The target is the protein with UniProt accession F1RD40.

Target sequence: FNISVQSGYEAISQELCVVTCLKDLTSVVDIKTSSRPAMIGSLTDGSTETFWESGDEDKNKTKSITISCVKGINASYVSVHVDNSRDIGNKVTSMIFLCGKAVEDLCRIKQIDLDSRHMGWVTSELPGGDHHVIKIELKGPENTLRVRQVKVLGWKEGESIKIAGQISASVAQQKNCEA

Starting nanobody (VHH), numbered sequentially along the chain: QVQLQESGGGLVQPGSSLRLSCAASGFTFDSFTMHWVRQAPGKGPEWVSSIGGSGGHTNYATSVKGRFSISRDNPSKTLYLQMNSLRPEDSAVYYCAAEQYWGVSLYPSEYDYRGQGTQVTVSS

Here is the predicted structure of the unmutated complex.
């Protein structure tokens, strides 16, 4: 069996990759941030010692990470790593996950709240269907905030195994986020 | 039950100093942005100062910068405003307020919690 283990996911996330034949797609999606785009490499370098920190471009605005998938790329999970125990002055205490066909047509999937000492991955299952944009709105009680990694799990058309495609459809039962 | 209780106001002369306190309870204090807001008679509420949950980030209205200092003590769940070189135009009811996320609210009326206020009067 072929298993993608390149993500830094929790043990449960790695077990989902094994069972569903999902792959780490982070290197083939486009990632943008609401500020400090020069720091985006810290989100995808595989290290929780580096970080993206929000800057003046989104001061007093919603901080966000936006992920765009080209045709044929199907994201099933998105994971975000934060470390409020180290990033005391840059905490993230809420994440809002949105998806849709375009930035202007996003629908909220869920909100995950974190305590002030949270350290680790925060994962959202994405509804199935025809969405190409995932947005993560980041909030906290500090003027700036930090994220240390982002991962995207999913499958590519033409590479998917029947089991992965079937499981992706089953996971997509909550696909009416654009109603 | 959330409570914010301001204290330390009073009647003082121009050039004097006052220290306001705000005791907080009923929420996770270090997970909230804290603000001071003031309201003079016949005027709308005016933002004075903000401090992030850790106490590391502060911001001030132009009218008070250099004279006022915001601080917080998270173990005691207390917010402070040190007001130096007070002027008659600083006379107002001063409120502490809490916002769960920095910068989400555009106006002081949108903050999540607000206390009942303490009166500061500066006159000769």
């Amino acid at each position: 069996f072929n298993i993608s283990v390149q993500s830094g996911y929790e043990a449960i996330s790695q077990e989902l990759c094994v069972v569903t034949c999902l792959k780490d797609l982070t290197s083939v999606v486009d990632i943008k941030t609401s500020s400090r785009p020069a720091m985006i490499g810290s989100l995808t370098d595989g290290s929780t010692e580096t970080f993206w920190e929000s800057g003046d471009e989104d001061k007093n605005k919603t901080k966000s990470i936006t992920i765009s998938c080209v045709k044929g790329i199907n994201a099933s999970y998105v994971s975000v790593h934060v470390d409020n125990s180290r990033d005391i002055g840059n905490k993230v205490t809420s994440m809002i996950f949105l998806c849709g066909k375009a930035v202007e047509d996003l629908c909220r999937i869920k909100q995950i709240d974190l305590d002030s000492r949270h350290m680790g991955w925060v994962t959202s299952e994405l509804p199935g269907g025809d969405h190409h944009v995932i947005k993560i709105e980041l909030k906290g009680p500090e003027n700036t905030l930090r994220v240390r990694q982002v991962k995207v799990l999913g499958w590519k058309e033409g590479e998917s195994i029947k089991i992965a495609g079937q499981i992706s459809a089953s996971v997509a039962q909550q696909k009416n986020c654009e109603a | 039950q959330v409570q914010l209780q301001e204290s330390g106001g009073g009647l003082v002369q121009p050039g004097s100093s006052l220290r306001l306190s705000c005791a907080a309870s009923g929420f996770t204090f270090d997970s909230f942005t804290m603000h001071w807001v003031r309201q003079a008679p016949g005027k709308g509420p005016e933002w004075v100062s903000s401090i992030g949950g850790s106490g590391g980030h502060t911001n001030y209205a132009t009218s008070v910068k250099g004279r006022f200092s915001i601080s917080r003590d998270n173990p005691s769940k207390t917010l402070y405003l040190q007001m130096n070189s007070l002027r008659p135009e600083d006379s107002a009811v001063y409120y502490c307020a809490a916002e769960q996320y920095w910068g989400v609210s555009l106006y002081p009326s949108e903050y999540d919690y607000r206390g009942q206020g303490t009166q500061v009067t500066v006159s000769s």

All structures and binding effects described here are computed predictions, not measurements.

## Design 1: F32Y+Y101Q+W102T

In the starting binder, the first baseline, Phe32 of CDR1 grazes target Pro141. In CDR3, Tyr101 lies against target Ser94, Lys139 and Gly140, while Trp102 covers target Glu142 and Asn143 and hydrogen-bonds to Asn143 and, backbone to backbone, Gly140.

The design ranks worse and has no reliable pose. Losing two large aromatic surfaces probably costs packing, although the three mutations cannot be separated.

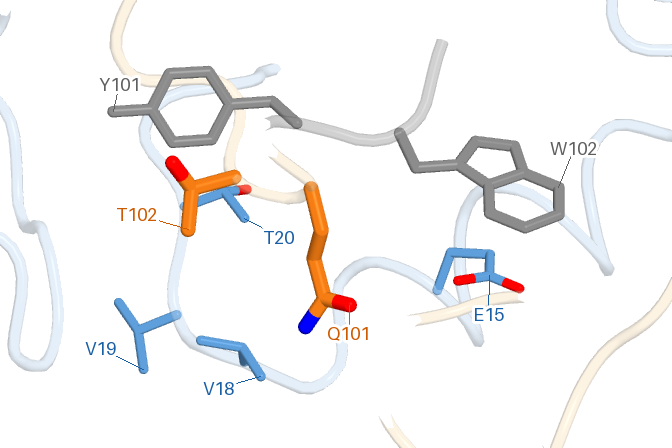
Y101Q+W102T with the baseline laid onto the new pose, showing old side chains in gray, new ones in orange, and target Glu15, Val18, Val19 and Thr20 in blue. Here and below, any dashes link polar atoms that lie close in one sampled model; only those that persist from model to model count as bonds in the text.

## Design 2: S31L+Y101Q

Binder Ser31 only brushes target Ser116 and Pro141, and is replaced here along with Tyr101. Predicted affinity is lower, and the binder cannot be placed with confidence. Since Trp102 is intact, the result suggests that the Tyr101 ring matters in its own right, though Leu31 may contribute.

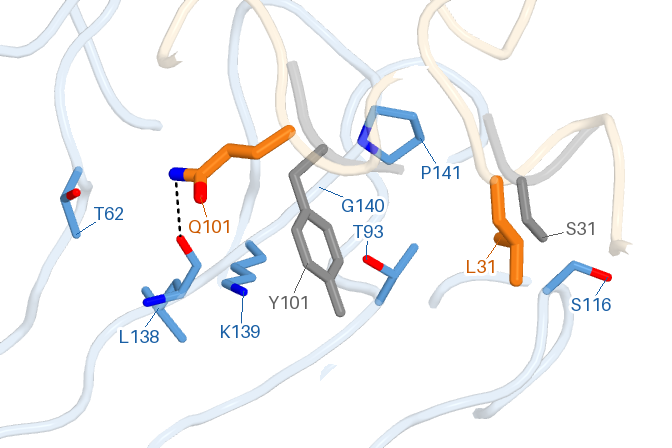
S31L+Y101Q near target Thr93, Ser116, Lys139, Gly140 and Pro141.

## Design 3: S31E+G53N+Y101H

Ser31 and Tyr101 now change together with Gly53 of CDR2, whose backbone hydrogen-bonds to target Pro141 and Glu142. This design is expected to be a weaker binder, and its pose is uncertain. A side chain at position 53 may obstruct the close backbone approach, or histidine may cover less surface than tyrosine.

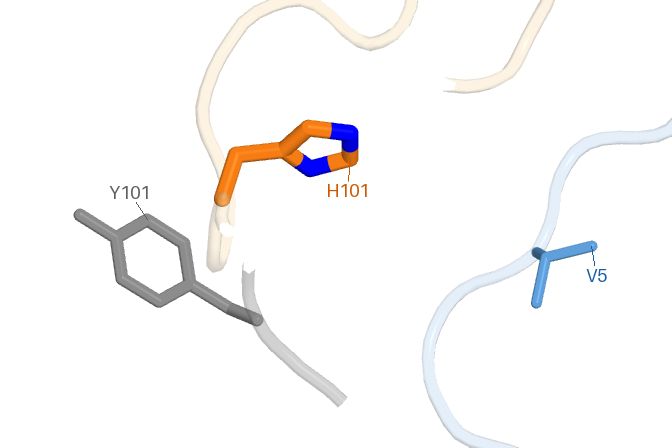
Y101H near target Val5, with the baseline laid onto the new pose.

## Design 4: S31D+T33A+G52S

Besides Ser31, these mutations replace binder Thr33, which hydrogen-bonds to the backbone of target Pro141, and Gly52, which lightly contacts target Pro141 and Glu142. The design ranks better and becomes the baseline.

Asp31 forms a salt bridge with target Lys91 and rests against Ser116. Binder Ser52 meets target Glu142, and Trp102 gains packing against target Pro141. In exchange, Ala33 keeps only marginal contact, and Gly53 loses its bond to Glu142. The new charge pair and closer packing plausibly outweigh the lost hydrogen bonds, but no single mutation can take the credit.

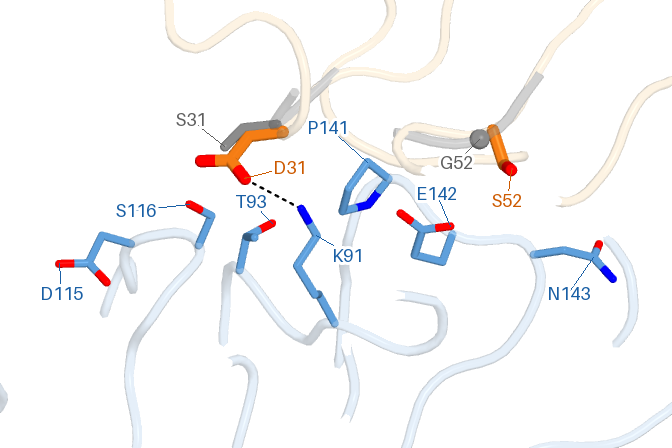
S31D+G52S near target Lys91, Ser116, Pro141 and Glu142.

## Design 5: H57N+Q100H

His57 in CDR2 leans on target Asn143, and Gln100 in CDR3 skims target Gly140 and Pro141. With both replaced, predicted affinity is far lower and no dependable pose emerges. Asparagine may be too small to replace the flat ring at position 57, although an effect of His100 cannot be excluded.

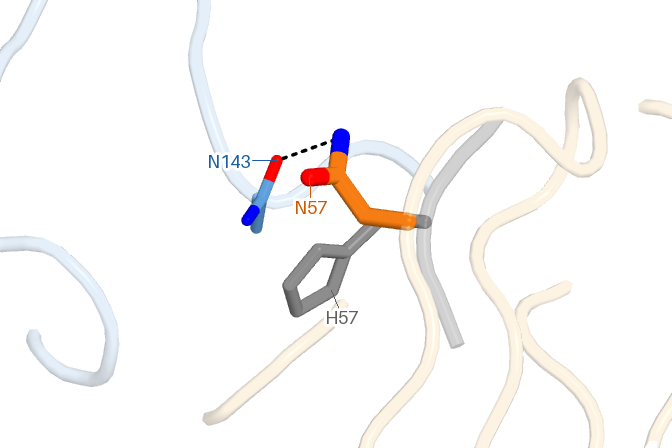
H57N beside target Asn143.

## Design 6: D31S+A33T+S52N

Binder Asp31, paired with target Lys91, and Ala33, near target Pro141, revert to their starting residues, while Ser52, against target Glu142, becomes asparagine. The design ranks far worse, without a trustworthy pose. Serine cannot maintain the salt bridge, and the larger residue at position 52 may crowd the target loop.

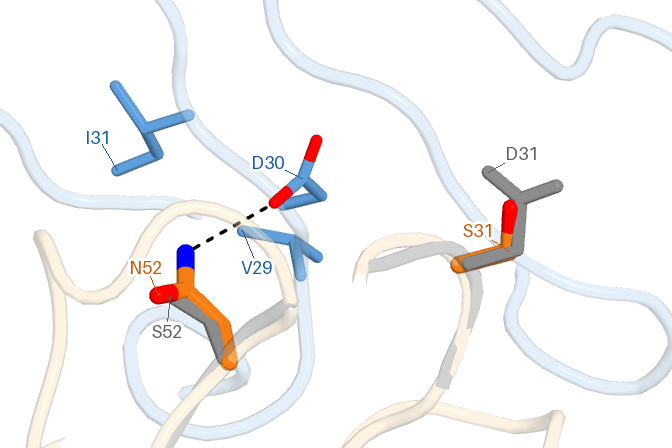
D31S+S52N near target Val29, Asp30 and Ile31, with the baseline laid onto the new pose.

## Design 7: S52Y

Only binder Ser52, which lies against target Glu142, changes here. The result is expected to be a much weaker binder, and its placement is unresolved. Glycine and serine both fit at this position, so the likely explanation is steric: a tyrosine ring would hold CDR2 away from the loop to which its neighbors hydrogen-bond.

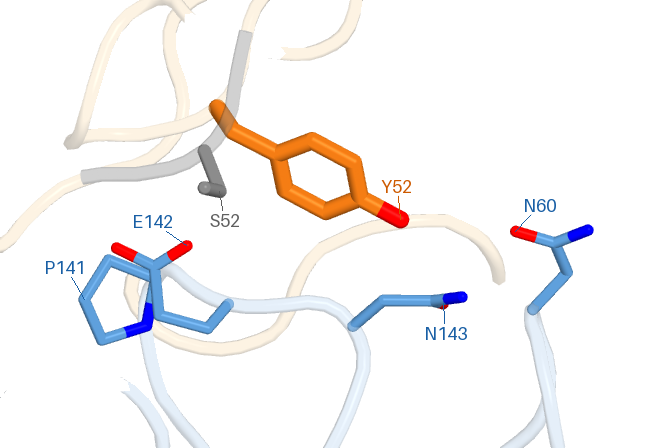
S52Y near target Asn60, Pro141, Glu142 and Asn143.

## Design 8: D31S+Y101H

This pair alters binder Asp31, the partner of target Lys91, and Tyr101, which covers target Ser94, Lys139 and Gly140. Predicted affinity is much lower, with no credible pose. Two separate contact patches are probably weakened at once, in unknown proportions.

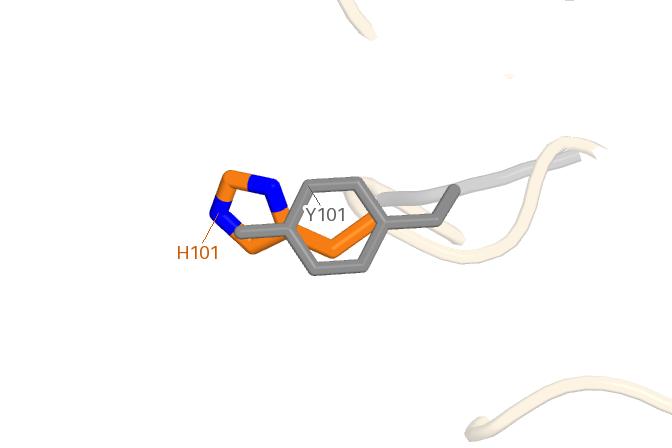
Y101H with the baseline laid onto the new pose and no target residue close enough to draw.

## Design 9: D31S+A33T+G53Y

The reversions at binder positions 31 and 33 now accompany replacement of Gly53, whose backbone bonds to that of target Pro141. The design ranks far worse, and its contacts cannot be assigned reliably. As with asparagine in design 3, there may be no room for a side chain at position 53, but removal of the Asp31 charge confounds that reading.

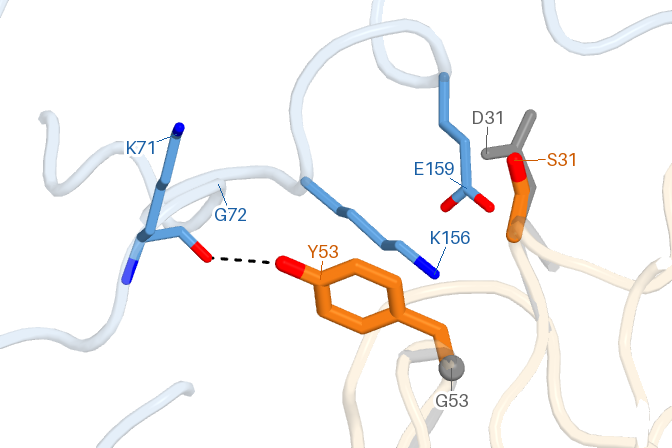
D31S+G53Y near target Lys71, Gly72, Lys156 and Glu159, with the baseline laid onto the new pose.

## Design 10: H57Y+Q100R

Binder His57 contacts target Asn143, while Gln100 sits just within reach of target Gly140 and Pro141. This design ranks slightly better, and both mutations are carried forward.

Tyr57 still rests on Asn143, and Arg100 is as peripheral as the glutamine was, so the contacts do not explain the small gain. Taken with design 5, the outcome is compatible with a preference for an aromatic ring at position 57, but position 100 changes in both.

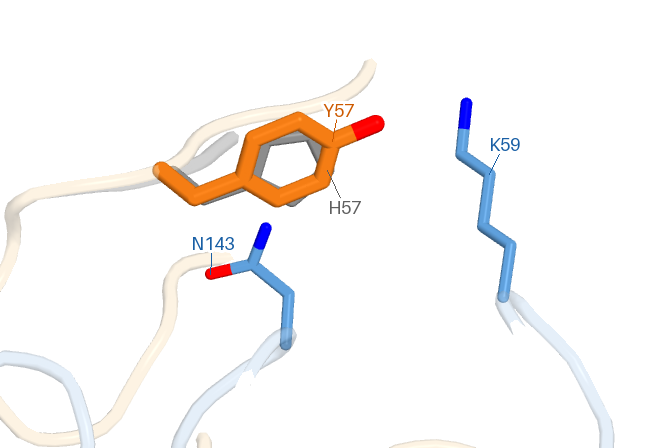
H57Y near target Lys59 and Asn143.

## Design 11: D31L

In the current baseline, Asp31 forms a salt bridge with target Lys91 and both packs against and hydrogen-bonds to target Ser116. Leucine leaves predicted affinity essentially unchanged, and the baseline keeps aspartate.

Leu31 retains the packing, while neighboring binder Asp30 trades its backbone hydrogen bond to Lys91 for a salt bridge. Elsewhere, Arg100 pairs with target Asp113, and Tyr101 hydrogen-bonds to target Gln111. These adjustments probably compensate. Asp31 is therefore replaceable in this background, which cautions against blaming D31S alone for designs 6, 8 and 9.

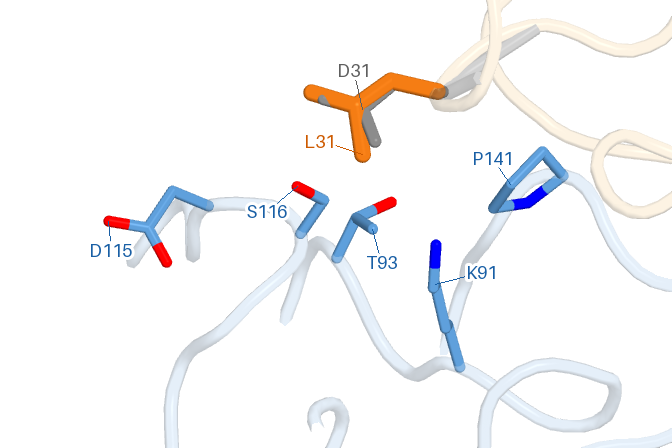
D31L near target Lys91, Thr93, Asp115, Ser116 and Pro141.

## Design 12: V104E

Val104 in CDR3 has no persistent contact with the target. With glutamate there, predicted affinity is higher, and the design becomes the baseline.

Glu104 lies along target Lys139 and forms a salt bridge with it. The longer, negatively charged side chain appears to reach a positive group that valine could neither touch nor complement. Because the mutation is made alone, the gain can be assigned to it.

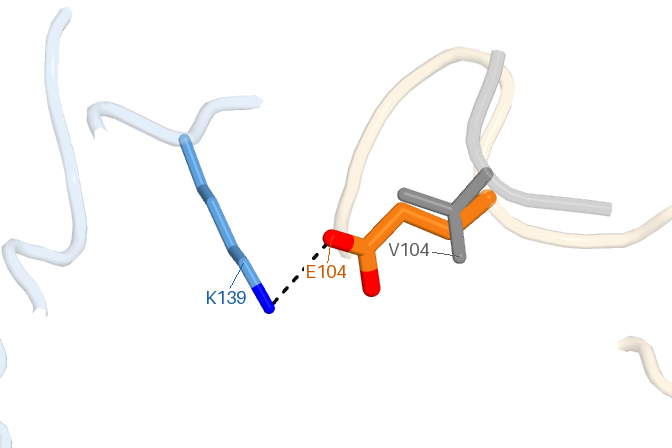
V104E beside target Lys139.

## Design 13: W102N

Binder Trp102 spreads across target Pro141, Glu142 and Asn143, and its backbone bonds to that of target Gly140. The asparagine variant is expected to be a far weaker binder.

The nanobody adopts a different pose, in which Asn102 makes no lasting contact. Asparagine could in principle form the same backbone bond, so the broad indole ring is probably what holds this segment against the target loop. That reading also fits the threonine in design 1.

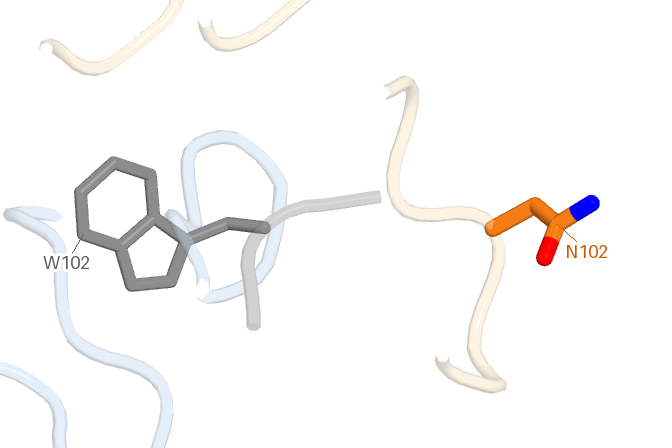
W102N with the baseline laid onto the new pose and no target residue close enough to draw.

## Design 14: S54H

Ser54 in CDR2 sits against target Ile88 and hydrogen-bonds to target Glu142 through both backbone and side chain. The histidine design ranks far worse and lacks a well-defined pose. A small hydroxyl is well suited to donate a hydrogen bond to a nearby carboxylate, and the bulkier imidazole probably cannot reproduce that geometry beside Ile88.

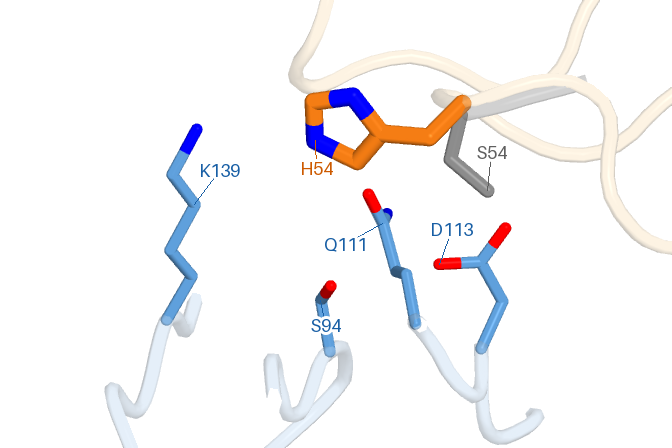
S54H near target Ser94, Gln111, Asp113 and Lys139, with the baseline laid onto the new pose.

## What the predictions favor

Design 12 is the best overall, carrying S31D+T33A+G52S+H57Y+Q100R+V104E. It ranks far better than the start, and its interface is predicted with moderate confidence.

Final sequence: QVQLQESGGGLVQPGSSLRLSCAASGFTFDDFAMHWVRQAPGKGPEWVSSISGSGGYTNYATSVKGRFSISRDNPSKTLYLQMNSLRPEDSAVYYCAAERYWGESLYPSEYDYRGQGTQVTVSS

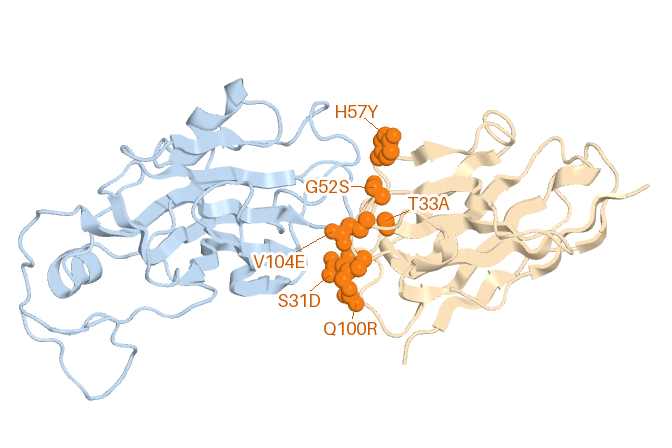
The final complex, with the target in pale blue, the binder in pale orange, and side chains that differ from the start as orange spheres.

The predictions favor a binder that grips the target loop from Gly140 to Asn143 with aromatic CDR3 residues and a compact stretch of CDR2. Single mutations support tryptophan at binder position 102 and small residues at 52 and 54, where the Ser54 hydroxyl bonds to target Glu142. Glycine at 53, tyrosine at 101 and an aromatic ring at 57 also appear preferred, though only on the evidence of combined mutations.

Around this core, acidic binder residues complement the target's lysines. Glutamate at 104 pairs with Lys139, and an aspartate at 31 or 30 can serve Lys91. The preferences at binder positions 33 and 100 remain unresolved. The changes to avoid, as modelled, are added bulk at binder positions 52 to 54 and smaller polar replacements for the aromatic residues, above all Trp102.